How does a small helical protein grip a surface where greasy side chains, charges of both signs and exposed backbone lie side by side? Covering a nonpolar group releases water favourably, but covering a polar one costs energy unless it finds a new partner. The site here poses that problem. It belongs to an XRE-family DNA-binding transcriptional regulator from Streptosporangiales, and the sequence may represent just one domain.

The target sequence: MKWNLRLAAANRGIWKASELQRMLAEHGLVISAGKMSGLWSGEPASIKLDDLNIICAVLGCGVDELLIPQPEKVQRVNERQDLPAAASASSTVTPRRKDGRTLPPA

The starting minibinder, 81 residues long: SSKREIVARIKEIVRREASEEKAAREVIQLLRQVLRNGGSAEDLKEILEILMDAIDNGEDDQLERVLQQPSFIEFIRSALQ

This is the structural model for those sequences.
């Protein structure tokens, strides 16, 4: 999941974390400077839905501008794929899983 | 990187040009040249993020005012849509 707050803000002419923090506070979302810095410069581990709703309202954007899914980075643990060479290009499958022995390529 | 070189050129335009509107137009022309030379919207996004880091680090008043010019915001909306 990519957190896209800074570019969504830039698209609305908001170039500073402090400006967005002030606008959020005007709309009822009061957060510490540390939390604001984490939202602006980092990626939050979680976000409350009510907070997200206020951010969307302030920026005039949908959630899809702020949260960009990256499903290709999510892999099922221990999934086996033994199909032909046209197998999924988005995942790497290692044949040496649980028993520690695989046949090397010729 | 080439993106940091482009940012350095943007900062020079902002420092050299006293008119914020004229500086914004020069920055727009530079970024249009990047796109014409094969740059992507993703390259533009990375350049903008470096500029925003600079504003947060205190190189901010003149750079921020240039980037707030309506012409620049309109360019960004068009280029990133």
């Amino acid at each position: 999941m990519k957190w896209n707050l800074r570019l969504a803000a830039a698209n609305r002419g908001i170039w500073k974390a402090s400006e967005l923090q002030r606008m959020l506070a005007e709309h009822g979302l009061v957060i510490s400077a540390g939390k604001m810095s984490g939202l602006w410069s980092g990626e939050p581990a979680s976000i409350k839905l009510d907070d997200l709703n206020i951010i969307c309202a302030v920026l005039g954007c949908g959630v899809d501008e702020l949260l960009i899914p990256q499903p290709e980075k999510v892999q099922r643990v221990n999934e086996r794929q033994d199909l032909p060479a046209a197998a999924s290009a988005s995942s790497t499958v290692t044949p040496r899983r649980k028993d520690g022995r695989t046949l090397p390529p010729a | 990187s080439s993106k940091r070189e482009i940012v350095a050129r943007i900062k020079e335009i902002v420092r050299r040009e006293a008119s914020e509107e004229k500086a914004a137009r020069e920055v727009i022309q530079l970024l249009r040249q990047v796109l014409r030379n094969g740059g992507s919207a993703e390259d533009l996004k990375e350049i903008l993020e470096i500029l925003m880091d600079a504003i947060d680090n205190g190189e901010d008043d003149q750079l921020e005012r240039v980037l707030q010019q309506p012409s620049f915001i309109e360019f960004i909306r068009s280029a990133l849509q």

All the structures and outcomes below are computed predictions, and none has been measured in an experiment.

At the start, the binder's third helix lies against the target's Arg6, Leu7, Ala10, Trp15, Lys16 and Trp40. Its fourth and fifth helices also meet Trp15 and nearby target residues. Each mutant is made from, and compared with, the working design, meaning the best one so far.

## Gln68Lys

Does Gln68Lys favour binding or disfavour it? The prediction favours it by a wide margin.

In the binder's fourth helix, glutamine only grazes the target's Gly13, Trp15 and Glu19. Lysine donates a hydrogen bond to the Gly13 backbone and forms a salt bridge with Glu19, so its charged tip plausibly satisfies both partners at once. Elsewhere, binder Glu49 settles against target Arg6, and binder Asp56 gains contacts with the target's Ala17 backbone and Trp40. Lys68 enters the working design.

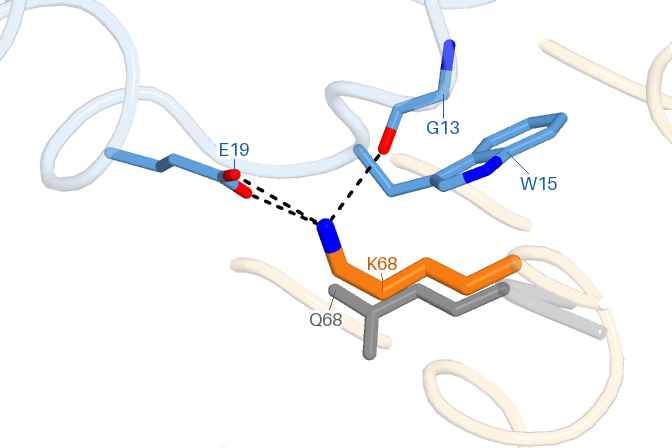
Gln68Lys, with the old side chain in gray, the new one in orange, and target residues Gly13, Trp15 and Glu19 in blue. Only one of the repeated predictions is pictured each time, with dashes for its possible hydrogen bonds; only those that persist from model to model count as bonds in the text.

## Lys45Tyr

Does the Lys45Tyr mutant bind more tightly or more loosely than the working design? More loosely, according to the prediction.

Both side chains rest against target Leu7 from the third helix, but with tyrosine the binder's Leu48 loses touch with Leu7. The ring may crowd its neighbour while adding no new partner. Lys45 stays.

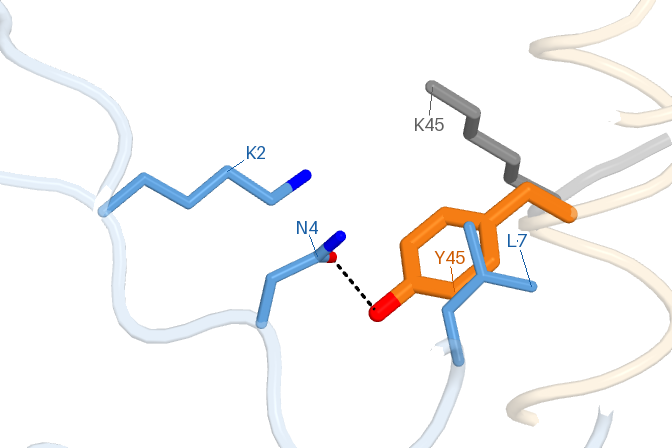
Lys45Tyr beside the target's Lys2, Asn4 and Leu7.

## Glu64Leu

Which way does affinity move with Glu64Leu? It is predicted to move downward.

Glu64, in the binder's fourth helix, lies along target Lys16 and pairs with its charge, although it also sits near the target's negative Glu19. Leucine touches Lys16 and target Trp15 but cannot form a salt bridge. That pairing seems worth more than the added nonpolar contact, even though binder Glu59 now reaches Lys16. The working design keeps Glu64.

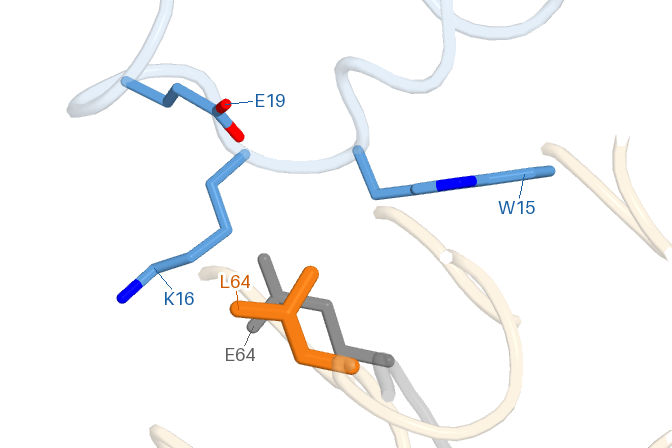
Glu64Leu with target residues Trp15, Lys16 and Glu19.

## Lys45Leu and Met52Arg

Do Lys45Leu and Met52Arg together damage binding? They don't; predicted binding is about the same.

In the third helix, Leu45 keeps the contact with target Leu7. Arg52 touches the target's Arg6 and Trp15, as methionine does, and adds contact with Trp40 and a hydrogen bond to the Arg6 backbone. It also puts positive charge beside Arg6, whose salt bridge shifts from binder Asp53 to binder Glu49. Gains and costs may cancel, but the replacements cannot be judged separately. Neither is kept.

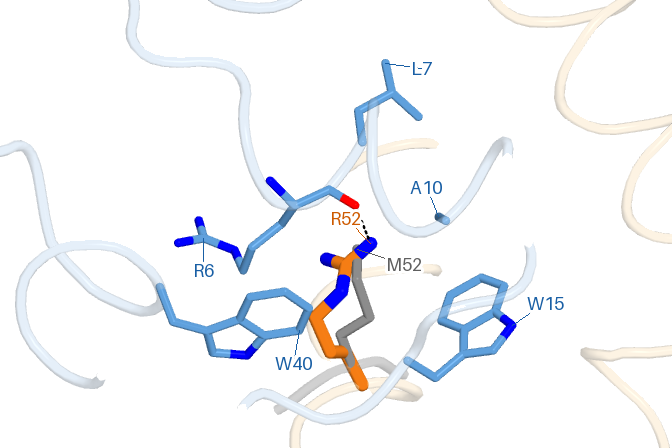
Met52Arg among the target's Arg6, Leu7, Ala10, Trp15 and Trp40.

## Glu49Gln and Lys68Ser

Is Glu49Gln with Lys68Ser beneficial, detrimental or neutral? It is predicted to be strongly detrimental.

In the working design, Glu49 leans on target Arg6, while Lys68 links the target's Gly13 and Glu19. The mutant cannot be placed reliably on the target, so its contacts are unknown. Serine is uncharged and probably too short to do lysine's job, though Gln49 may share the blame. Both are discarded.

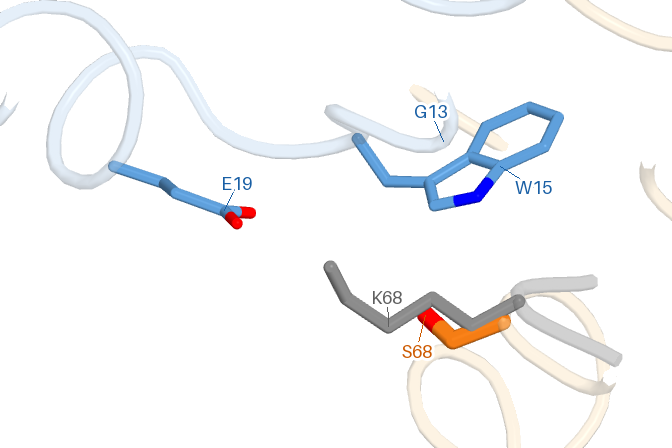
Lys68Ser with the target's Gly13, Trp15 and Glu19.

## Asp53Gln and Lys68Leu

Does binding get worse or better with Asp53Gln and Lys68Leu? Much worse, the prediction suggests.

Again there is no trustworthy bound arrangement to inspect. The replacements remove the charges that pair binder Asp53 with target Arg6 and binder Lys68 with target Glu19. That is a plausible cause, although the share of each is unknown. The working design is unchanged.

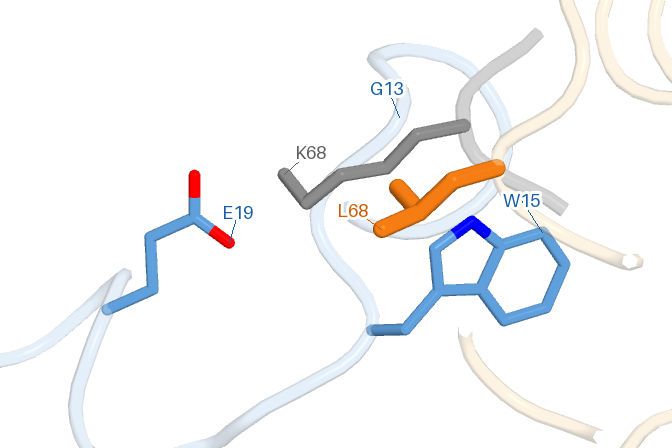
Lys68Leu with target residues Gly13, Trp15 and Glu19.

## Lys68Arg

Does Lys68Arg favour binding or disfavour it? It heavily disfavours predicted binding.

Arginine retains the hydrogen bond to target Gly13 and the salt bridge with target Glu19, and even touches target Trp15, so its own contacts do not explain the result. Elsewhere, however, binder Leu48, Glu49 and Asp56 lose contacts with target Trp15, Arg6 and Ala17, respectively. Perhaps the broad guanidinium group shifts how the binder sits. Conserving a charge need not conserve a fit, and lysine stays.

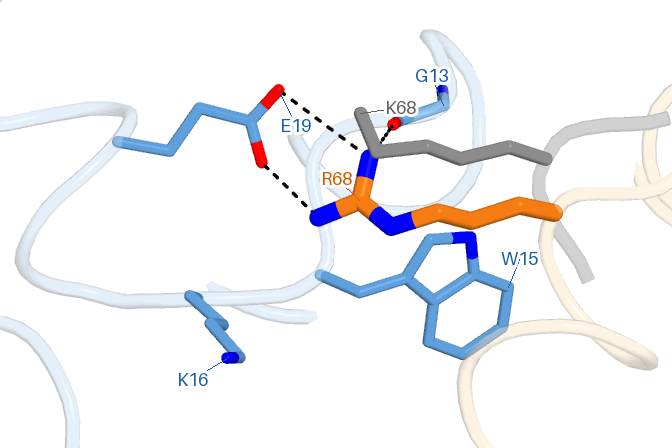
Lys68Arg beside the target's Gly13, Trp15, Lys16 and Glu19.

## Lys45Val and Lys68Tyr

Would a mutant with Lys45Val and Lys68Tyr hold the target more tightly or more loosely? Far more loosely, as modelled.

Val45 still meets target Leu7. Tyr68 lies against the target's Trp15 and Lys16 and hydrogen-bonds to their backbone and to Glu19, but lysine's salt bridge and its bond to target Gly13 are gone. Binder Leu48 also parts from Leu7 and Trp15. The new bonds apparently fail to repay these losses, which cannot be assigned to either replacement alone. Neither is carried forward.

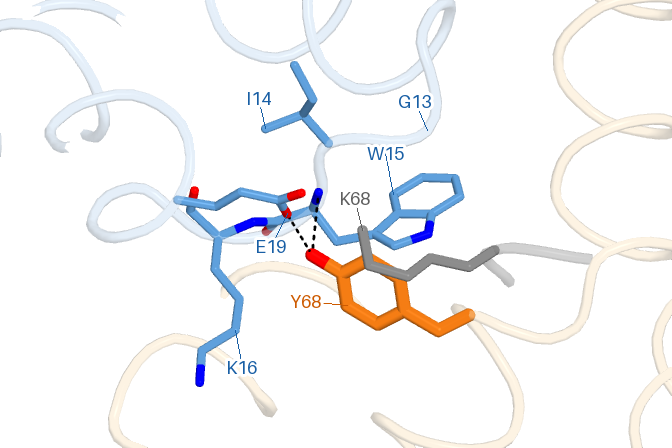
Lys68Tyr with the target's Gly13, Ile14, Trp15, Lys16 and Glu19.

## Lys68Tyr and Phe72Ile

Where does affinity go with Lys68Tyr and Phe72Ile? The computed affinity falls steeply.

Tyrosine again trades lysine's interactions for hydrogen bonds to the target's Trp15, Lys16 and Glu19. In the binder's fifth helix, Phe72 rests against Trp15, which the smaller isoleucine scarcely reaches. Both mutants containing Tyr68 fare badly, casting suspicion on it, but the lost aromatic packing could matter too. Lys68 and Phe72 remain.

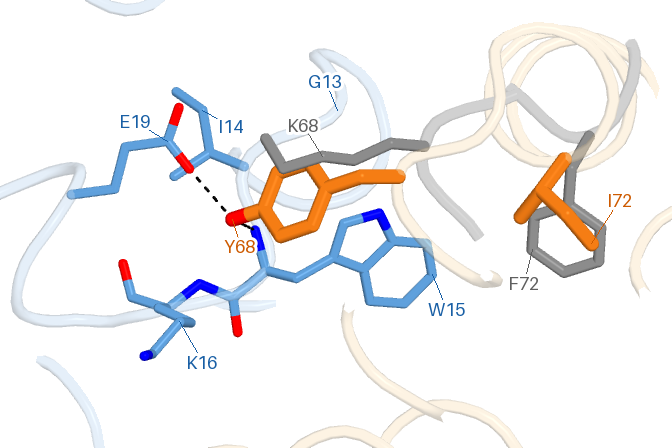
The Lys68Tyr and Phe72Ile mutant near target residues Gly13, Ile14, Trp15, Lys16 and Glu19.

## Glu64Ser

Does Glu64Ser damage binding? It does; predicted binding suffers.

Serine only brushes the target's Trp15 and Lys16, giving up both glutamate's packing and its salt bridge. Binder Asp61 pairs with Lys16 instead, apparently without making up the difference. Since a nonpolar and a small polar replacement both lose, a negative charge at this position probably matters. Glu64 is retained.

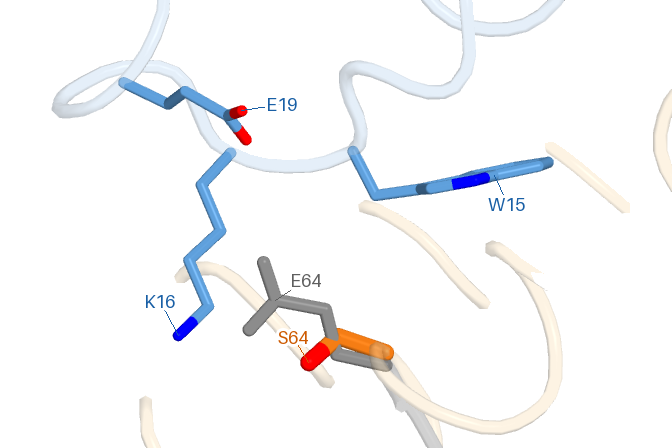
Glu64Ser beside the target's Trp15, Lys16 and Glu19.

## Leu80Asn

Would you call Leu80Asn beneficial, detrimental or neutral? Neutral, by the prediction.

Near the end of the fifth helix, leucine has no consistent contact with the target, whereas asparagine hydrogen-bonds to target Asn11. An exposed hydrogen bond largely replaces bonds to water, which may be why this one earns so little. The replacement is not adopted.

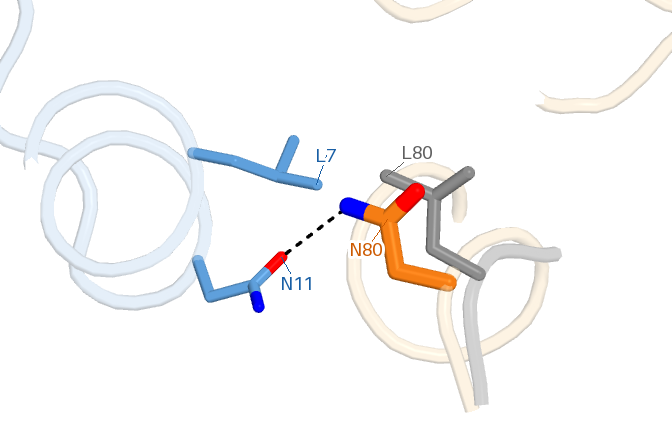
Leu80Asn with the target's Leu7 and Asn11.

## Arg77Phe

Is binding worse or better with Arg77Phe? It is expected to be worse.

From the fifth helix, Arg77 lies against target Asn11 and donates a hydrogen bond to its backbone. Phenylalanine has no donor and hardly reaches Asn11. The loss of that attachment probably explains the decline, and Arg77 stays.

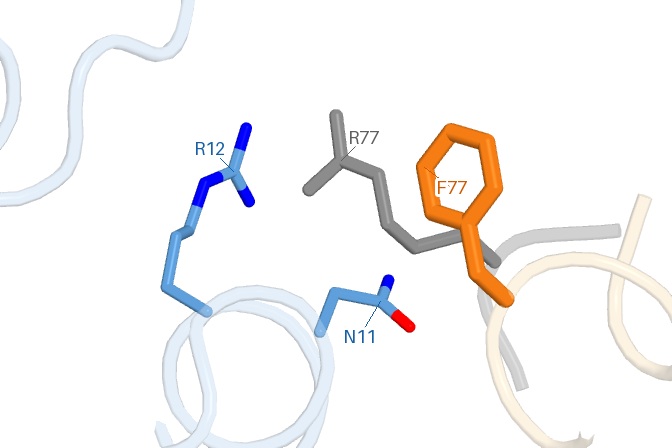
Arg77Phe near target residues Asn11 and Arg12.

## Asp56Asn

Does Asp56Asn work for binding or against it? For it, in the prediction.

Asp56, in the third helix, hydrogen-bonds to the target's Ala17 backbone and to Trp40. Asparagine gives up Trp40 but bonds to the backbone of both Ala17 and target Trp15. Its amide can donate as well as accept, which likely suits exposed backbone better than a carboxylate that only accepts. Binder Glu49 and Asp61 also gain salt bridges with target Arg6 and Lys16, and binder Ile76 meets target Ala10. Asn56 joins the working design.

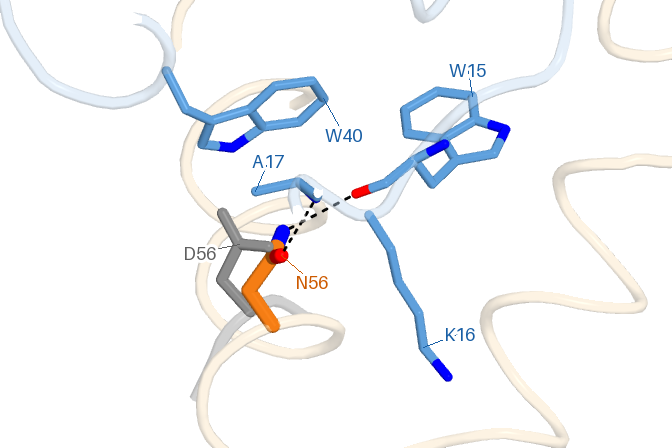
Asp56Asn among the target's Trp15, Lys16, Ala17 and Trp40.

## Gln33Arg

Does the Gln33Arg mutant bind more tightly or more loosely? Neither; it is predicted to bind about as well.

Position 33 lies in the second helix, where neither side chain keeps contact with the target, so the added charge presumably has no partner there. Gln33 remains.

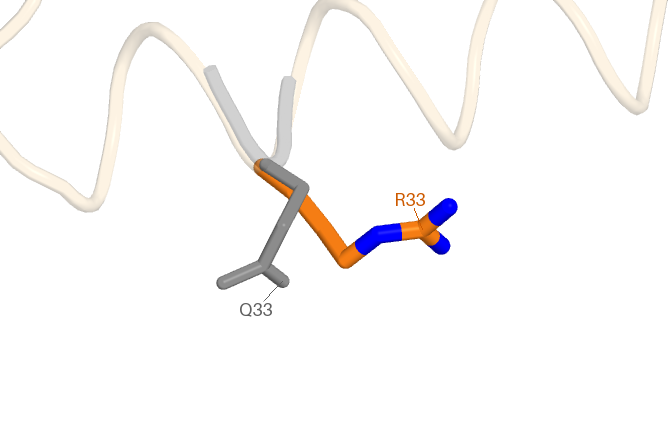
Gln33Arg, with no target residue close enough to draw.

## Gln29Arg and Glu49Leu

In which direction do Gln29Arg and Glu49Leu move affinity? Upward, as computed.

Position 29, in the second helix, makes no lasting target contact before or after. At position 49, leucine gives up the salt bridge with target Arg6 but lies against both Arg6 and target Leu7. Binder Met52 gains contact with target Trp40, while binder Leu48 leaves target Trp15. Nonpolar packing by Leu49 seems the likelier cause, especially as binder Asp53 still pairs with Arg6, but neither replacement is tested alone. Both enter the working design.

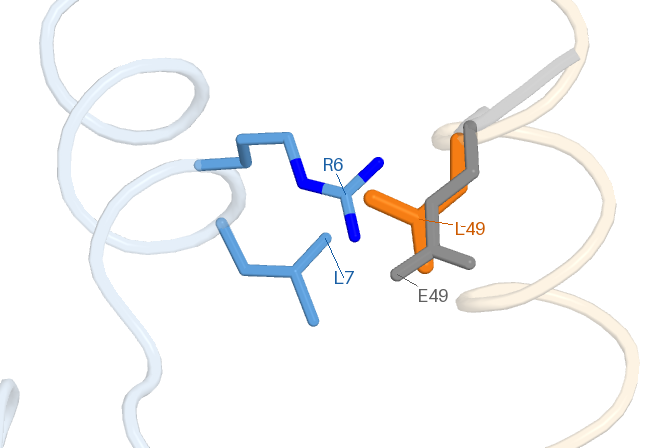
Glu49Leu beside the target's Arg6 and Leu7.

## Arg25Gln

Does Arg25Gln harm binding? It doesn't; predicted binding holds steady.

Neither residue engages the target from this second-helix position, which fits the lack of effect. The working design keeps Arg25.

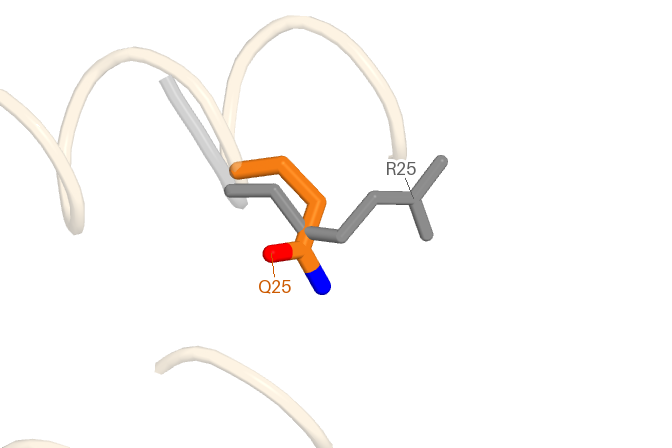
Arg25Gln, with no target residue near enough to appear.

## Lys22Arg and Gly39Ala

Are Lys22Arg and Gly39Ala together helpful, harmful or neutral? The predicted effect is neutral.

Position 22 is in the second helix and position 39 in a loop, and neither holds a target contact before or after. Such modest changes away from the interface probably have little to act on. Neither is kept.

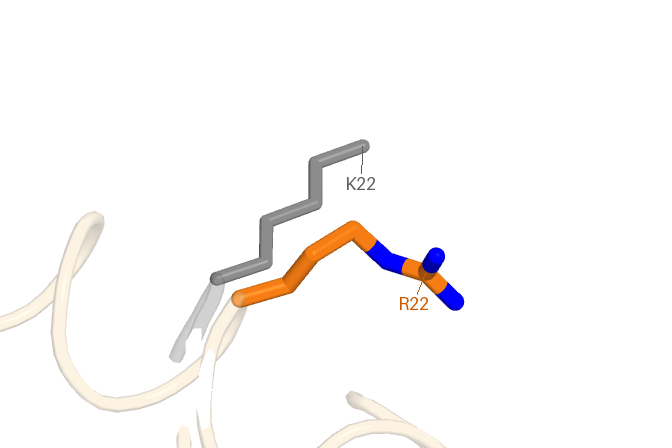
Lys22Arg, with no target residue within drawing range.

## The resulting design

The best design overall carries Gln29Arg, Glu49Leu, Asp56Asn and Gln68Lys. It is predicted to bind far better than the starting design, and its interface is modelled with confidence.

Its sequence: SSKREIVARIKEIVRREASEEKAAREVIRLLRQVLRNGGSAEDLKEILLILMDAINNGEDDQLERVLKQPSFIEFIRSALQ

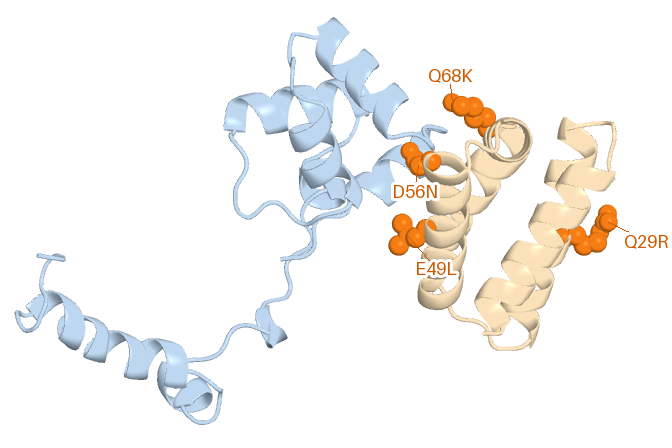
The whole final complex, with the target in pale blue, the binder in pale orange and the side chains that differ from the start as orange spheres.

## What this target wants

The predictions favour a nonpolar centre bordered by well-fitted polar groups. The binder's Met52, Ile55, Leu67, Phe72 and Ile76 surround target Trp15, while its Lys45, Leu48 and Leu49 cover target Leu7. Most of that packing is seen in the modelled complex without being tested residue by residue.

Around this centre, the strongest preference is for lysine at binder position 68, reaching the target's Gly13 backbone and Glu19. The predictions also favour asparagine at 56 for the backbone of target Trp15 and Ala17, glutamate at 64 for target Lys16, and arginine at 77 for the backbone of target Asn11. Leucine at 49 and aspartate at 53 appear to suit target Arg6, though that evidence comes from paired replacements.

They argue against replacing Lys68, even with arginine, against removing the charge at 64, and against tyrosine at 45 or phenylalanine at 77. Changes confined to positions away from the interface offer little, and an extra hydrogen bond is best weighed against whatever it displaces.